# Tuning a nanobody against a RelE/ParE family toxin

The target was a Parabacteroides toxin of the RelE/ParE family, part of a type II toxin-antitoxin system.

Target sequence: MTYTVIWLEKAKTAFEQQKNWYLNTMGRHAAKKFTDAILKDADRLAKSPHLGQIEPILEDLPERYRSLVCGKHFKLVYFIEETTIYIVAIRDCRQSPGKLREII

Starting nanobody: DVQLVESGGGLVQPGGSLRLSCAASESIFSGKLMAWYRQGPGEQRELVAVITSRGDTGYADSVKGRFTISRDNAKNMVYLLMSNLRPEDTAVYYCNRGTRSPWGQGTQVTVSS

Structure prediction before any mutation:
């Protein structure tokens, strides 16, 4: 069974901003490589929704947030509602966990 | 009883605006994601907009930039502000917490010149 994947607006904006950063600083090939990696992992979540680990820093929130490490430095932060996955953020894994609450 | 009551629909001309309201019981609303769906004639019900407990939003591509979802947690209300309406937005609009709660009656939005 394949879940529906929906990107929330902040996650869409973050994805576009990161794509543009690669395009402007490293060229079209780097931007495509980043884009393909993120979309591939979103597809993996659609097929296996529980791949991501529970996010302890967000456990007080009623949505049960999870994250999946993507590429070298990023996480997809998401939660599951019925058969739908809501992607809420793309986060740099090297940032402190406390900053995660600020970007969602 | 658990209830969802949609209101605010009506007949408008293309380019017009409407504000839909959803009154939900506390048991449905409290601490949960809320969403607006719509169903056009002969069509499947489709997701239009979502809002998380923290207020983060998502929109179907067809309505992005034209519709705004909001919530008032103190009143257990969810709203959908619809602007620049088009004939293809004609549908019965429903709010829900995902598909977990029984559907309400919905509110009809008709966009016609």
């Amino acid at each position: 069974m394949t879940y529906t994947v929906i990107w929330l607006e902040k996650a869409k904006t973050a994805f576009e901003q990161q794509k543009n950063w690669y395009l402007n600083t490293m060229g079209r090939h780097a931007a495509k490589k980043f884009t393909d990696a993120i979309l591939k992992d979103a597809d993996r979540l659609a097929k296996s929704p529980h791949l991501g680990q529970i996010e302890p820093i967000l456990e007080d929130l009623p949505e049960r947030y999870r994250s999946l490490v993507c590429g070298k430095h990023f996480k997809l932060v998401y939660f599951i509602e019925e058969t739908t996955i809501y992607i809420v953020a793309i986060r740099d894994c090297r940032q402190s966990p406390g900053k995660l609450r600020e970007i969602i | 009883d658990v209830q969802l009551v949609e209101s605010g629909g009506g007949l408008v001309q293309p380019g017009g605006s409407l504000r839909l309201s959803c009154a939900a019981s506390e048991s449905i609303f409290s601490g949960k994601l809320m969403a607006w769906y719509r169903q056009g004639p002969g069509e499947q019900r489709e997701l239009v907009a979502v809002i998380t407990s923290r207020g983060d939003t998502g929109y179907a591509d067809s309505v992005k930039g034209r519709f705004t979802i909001s919530r008032d947690n103190a009143k257990n209300m969810v709203y959908l502000l619809m602007s620049n309406l088009r004939p293809e937005d004609t549908a019965v609009y429903y709010c829900n917490r995902g598909t977990r709660s029984p559907w309400g009656q919905g509110t009809q939005v008709t966009v016609s010149s």

The target site combined hydrophobic strand residues (I6, F79, Y86) with charged ones (E9, K10, E63, E81, E82) and the chain's end at I104. Numbering is sequential along each chain and follows no antibody scheme.

All structures and binding outcomes here were computed, not measured. Each design was made from the running best, initially the starting nanobody.

## G to Y at position 58

Binder G58, in CDR2, only grazed target L8 and E9. The replacement was predicted to be favorable and was carried forward. Tyrosine rested against target I6, probably covering hydrophobic surface that glycine could not reach.

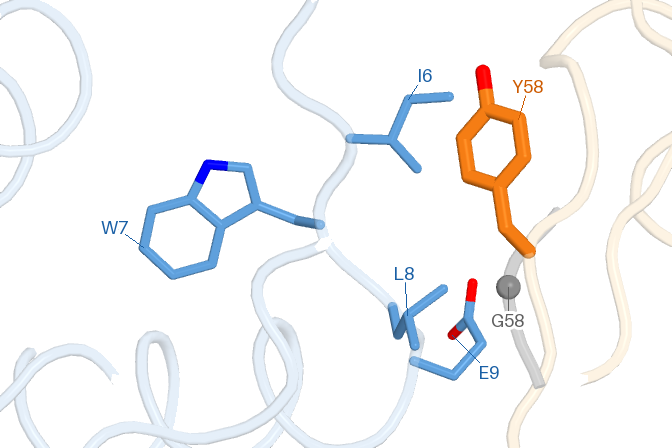
G to Y at position 58 (old side chain gray, new orange), with target I6, W7, L8 and E9 (blue). These views use one predicted model apiece and draw its polar contacts as dashes; the text follows the consensus of the predictions, so the two can differ.

## V to M at position 50, S to K at position 53

In CDR2, V50 lay against target Y86, and S53 hydrogen-bonded to target E63. Together, the replacements severely compromised predicted affinity and were dropped. No reliable pose emerged, so neither could be singled out.

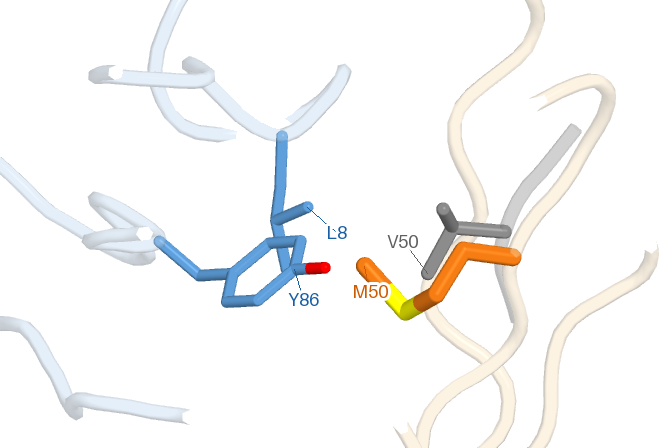
V to M at position 50, with target L8 and Y86.

## D to K at position 56, G to R at position 98

CDR2's D56 touched target L8 and K10 and hydrogen-bonded to the backbone of E9 and K10; CDR3's G98 brushed target E82. Under these replacements, modelled binding was far worse, and both were discarded. The complex was too uncertain to interpret.

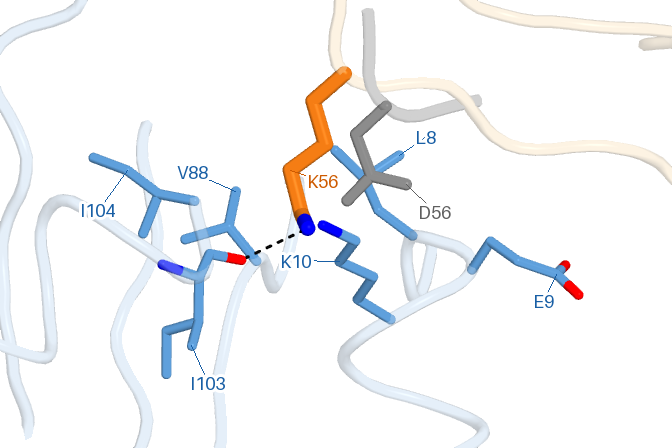
D to K at position 56, with target L8, E9 and K10.

## Y to P at position 58

Binder Y58 covered target I6. Proline was predicted to be strongly unfavorable, so tyrosine stayed. There was no dependable pose, but losing the aromatic ring and constraining the backbone may both have hurt.

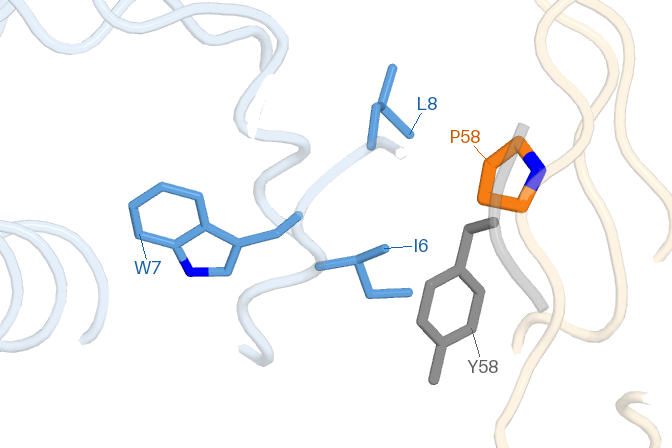
Y to P at position 58, with target I6, W7 and L8.

## R to F at position 54

CDR2's R54 made a salt bridge to target E63, a hydrogen bond to Y65 and contact with I104. Phenylalanine gave a much weaker predicted affinity and was rejected. Only the I104 contact survived, suggesting that arginine's polar interactions mattered.

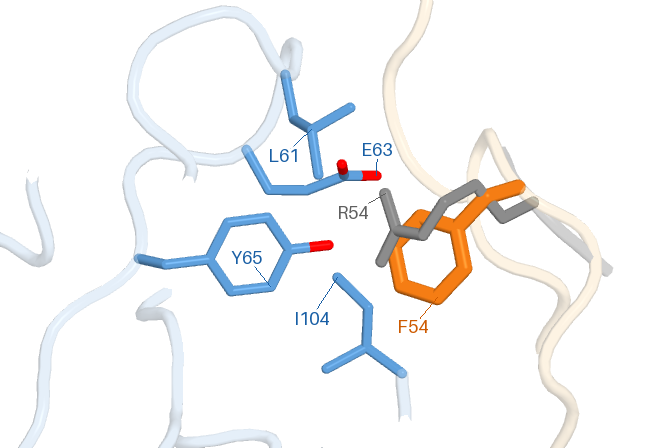
R to F at position 54, with target E63, Y65 and I104.

## T to W at position 57, G to N at position 98

CDR2's T57 shared a backbone-to-backbone hydrogen bond with target E9, while binder G98 hardly reached target E82. Computed binding was better, and this design became the running best. W57 kept the backbone bond and leaned on E9; N98 hydrogen-bonded to target E81 and pressed against E81 and E82. Either replacement could explain the gain.

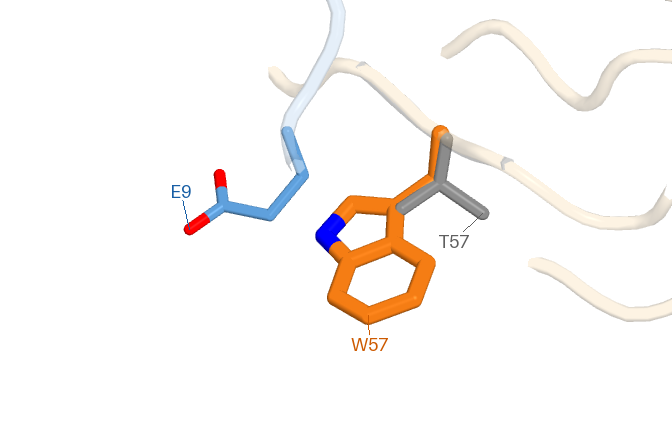
T to W at position 57, with target E9.

## S to R at position 53

Binder S53 hydrogen-bonded to target E63. Arginine was favorable in the prediction and was kept. It lay against target P62 and formed a salt bridge with E63, while CDR1's K32 gained contacts with target E63, F79 and I80. A long, positive side chain plausibly suited this acidic loop.

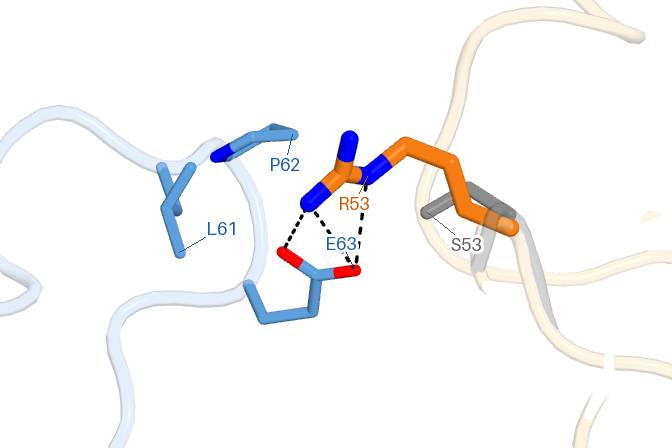
S to R at position 53, with target L61, P62 and E63.

## T to D at position 99

CDR3's T99 touched target E82 and hydrogen-bonded to it through backbone and side chain. With aspartate, predicted affinity was roughly conserved, and the running best stood. D99 made no lasting target contact, so threonine's bonds apparently contributed little.

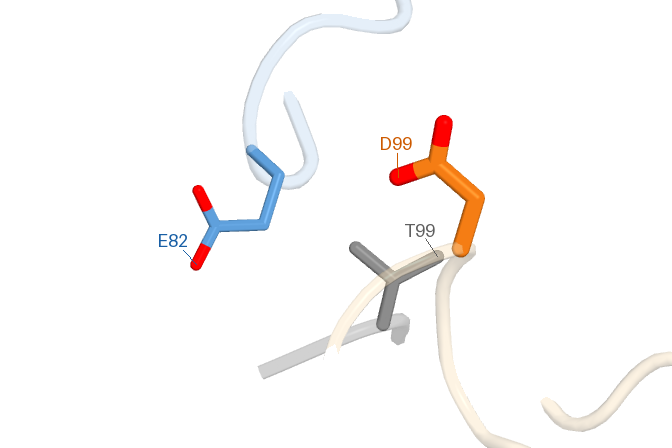
T to D at position 99, with target E82.

## Y to D at position 58

Binder Y58 rested on target I6. Under aspartate, modelled binding was worse, and tyrosine remained. D58 still touched I6 and added a salt bridge to target K12, but a small, charged group was probably a poor partner for isoleucine.

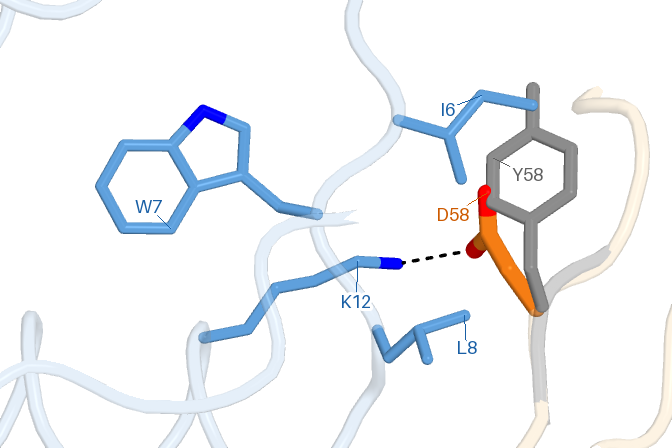
Y to D at position 58, with target I6 and K12.

## N to Y at position 98, R to Y at position 100

In CDR3, N98 hydrogen-bonded to target E81, and R100 formed a salt bridge with target E82. The pair was predicted to be unfavorable and was dropped. Both tyrosines maintained contact, and Y100's backbone bonded to E82, but the two original interactions vanished, possibly explaining the decline.

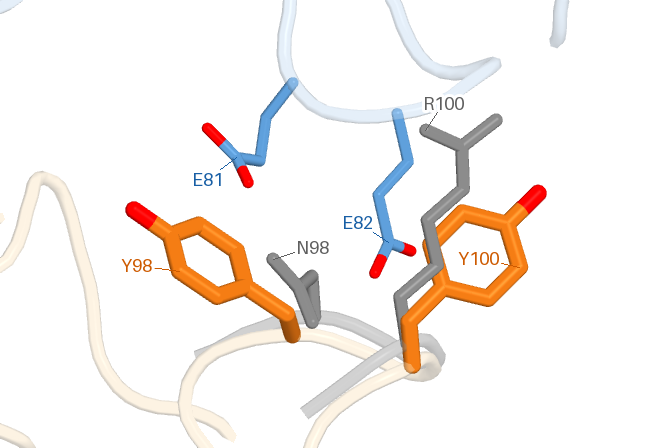
N to Y at position 98 and R to Y at position 100, with target E81 and E82.

## R to E at position 54, T to N at position 99

In the running best, binder R54 touched target I104 and hydrogen-bonded to the backbone of R101; binder T99 engaged target E82. These replacements greatly compromised computed affinity and were rejected. E54 lost the R101 bond and sat near negative target E63, while N99 had no stable contact. Repulsion seemed the likelier cause, since losing position 99's contacts had been tolerated.

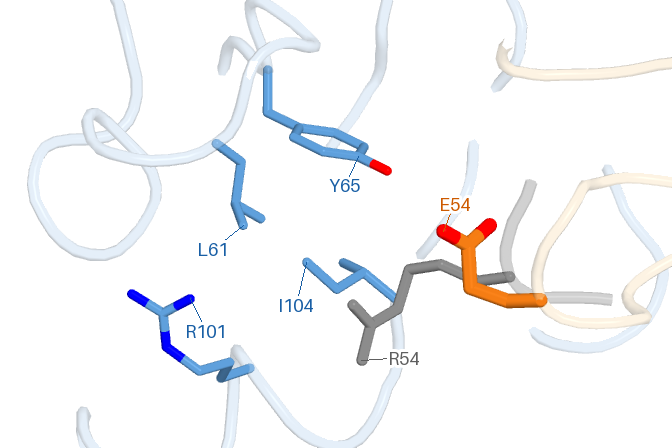
R to E at position 54, with target Y65, R101 and I104.

## R to K at position 53

Binder R53 touched target P62 and paired with E63. Under lysine, predicted binding was essentially unaffected, and arginine stayed. K53 scarcely reached either residue, but binder R54 gained bonds to target E63 and Y65, perhaps compensating.

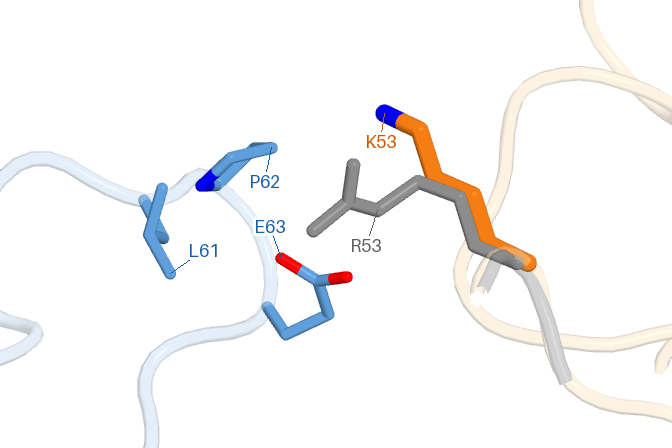
R to K at position 53, with target L61, P62 and E63.

## R to M at position 53, N to H at position 98

Binder R53 engaged target P62 and E63, and binder N98 bonded to target E81. The combination was computed to be unfavorable and was discarded. M53 only skimmed E63, and H98 bonded to target E82 instead. Although binder R54 again paired with E63, the lost charge or shifted bond may have been costly.

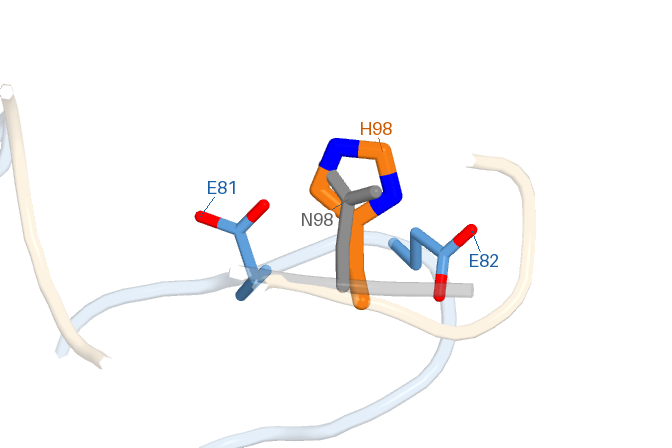
N to H at position 98, with target E81 and E82.

## D to Y at position 56

Binder D56 hydrogen-bonded to the target backbone at E9 and K10. Introducing tyrosine lowered predicted affinity, so aspartate remained. Y56 touched target K10 and I104 but bonded to the backbone of I103 and I104, apparently a poor exchange.

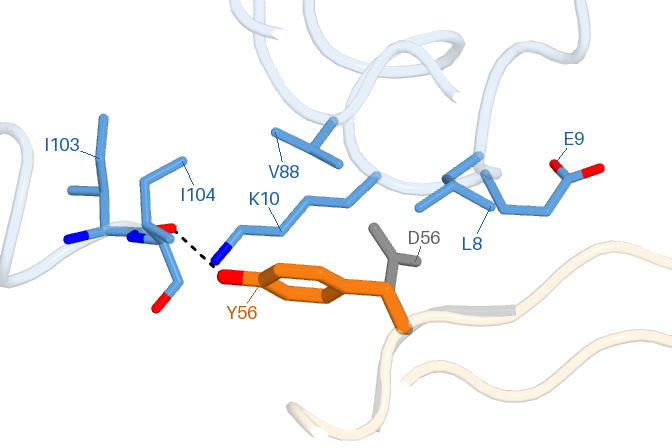
D to Y at position 56, with target E9, K10, I103 and I104.

## L to I at position 33

CDR1's L33 nestled against target F79, E81 and Y86. Modelled binding was about the same, and leucine was retained. Isoleucine lost E81 but kept both aromatic partners, suggesting that those mattered more.

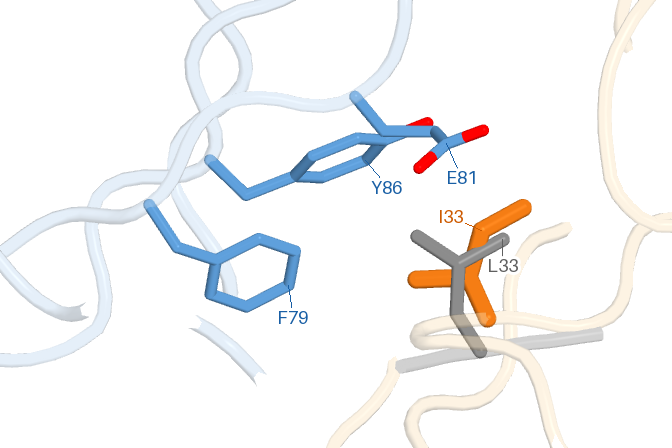
L to I at position 33, with target F79, E81 and Y86.

## R to I at position 54

Binder R54 contacted target I104 and the R101 backbone. Isoleucine was predicted to be unfavorable and was dropped. It kept only I104, and binder K32 lost contacts with target E63, F79 and I80. As with phenylalanine, hydrophobic contact alone seemed insufficient.

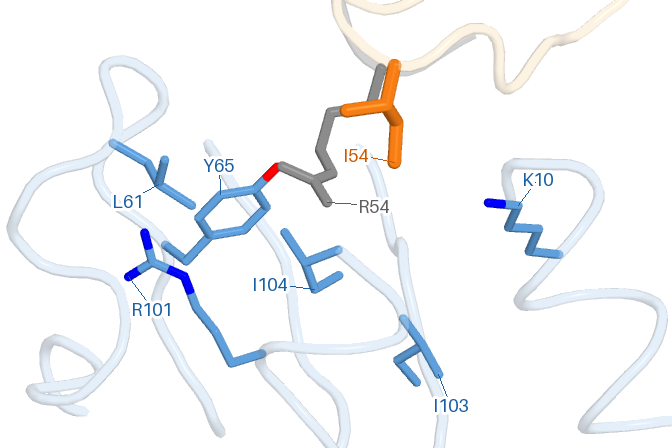
R to I at position 54, with target L61, R101 and I104.

## R to K at position 53, D to Y at position 56

Binder R53 paired with target E63, while binder D56 held the target backbone at E9 and K10. Expected affinity fell sharply, and neither replacement was kept. K53 largely withdrew, and Y56 again bonded to the target's last residues. The loss exceeded that from tyrosine alone, which the contacts did not clearly explain.

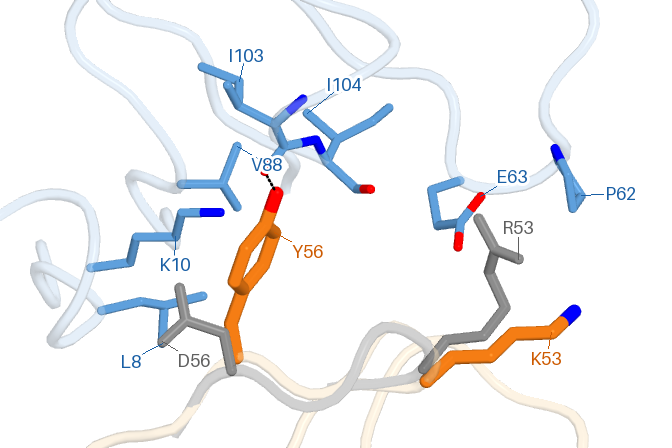
R to K at position 53 and D to Y at position 56, with target K10, P62, E63 and I104.

## D to W at position 56

Binder D56 touched target L8 and K10 alongside its bonds to the E9 and K10 backbone. Under tryptophan, predicted binding was worse, leaving the running best unchanged. W56 touched target K10 and I104 and bonded to the I104 backbone. Added bulk probably could not replace aspartate's hydrogen bonds.

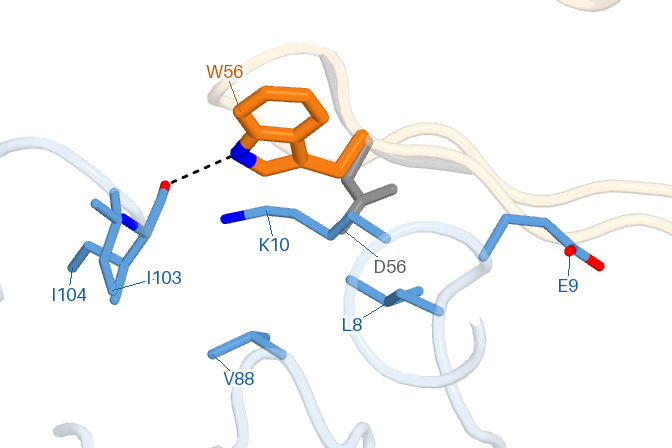
D to W at position 56, with target L8, E9, K10 and I104.

## The resulting nanobody

Best design overall: DVQLVESGGGLVQPGGSLRLSCAASESIFSGKLMAWYRQGPGEQRELVAVITRRGDWYYADSVKGRFTISRDNAKNMVYLLMSNLRPEDTAVYYCNRNTRSPWGQGTQVTVSS

It carried G to Y at position 58, T to W at position 57, G to N at position 98 and S to R at position 53. Its predicted binding was far better than at the start, with a confidently modelled interface.

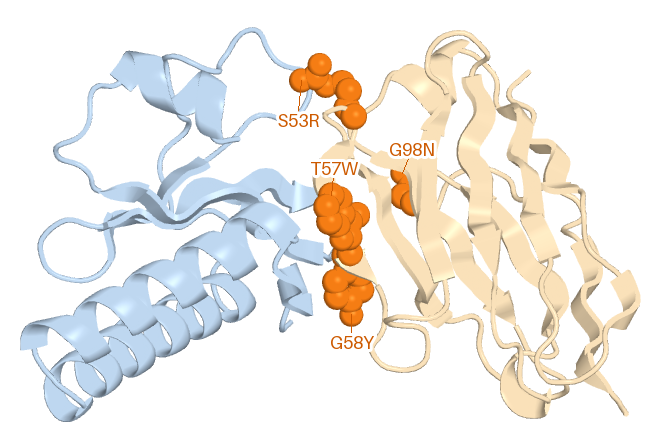
The whole final complex, with the target pale blue, the binder pale orange and the replaced side chains as orange spheres.

## What this target wants from a binder

The predictions favored an interface centered on CDR2: arginine or lysine at 53 near target E63, arginine at 54 for polar bonds, aspartate at 56 against the target backbone at E9 and K10, and tyrosine at 58 over target I6. They also favored, as a pair, tryptophan at 57 on target E9 and asparagine at 98 bonding to target E81. Leucine or isoleucine at 33 suited target F79 and Y86, while position 99 tolerated losing its contacts.

The predictions argued against hydrophobic replacements at 54, large aromatics at 56, and proline or aspartate at 58. Evidence against glutamate at 54, methionine at 50 or 53, lysine at 56 and other residues at 98 or 100 came only from paired replacements, so it was less certain.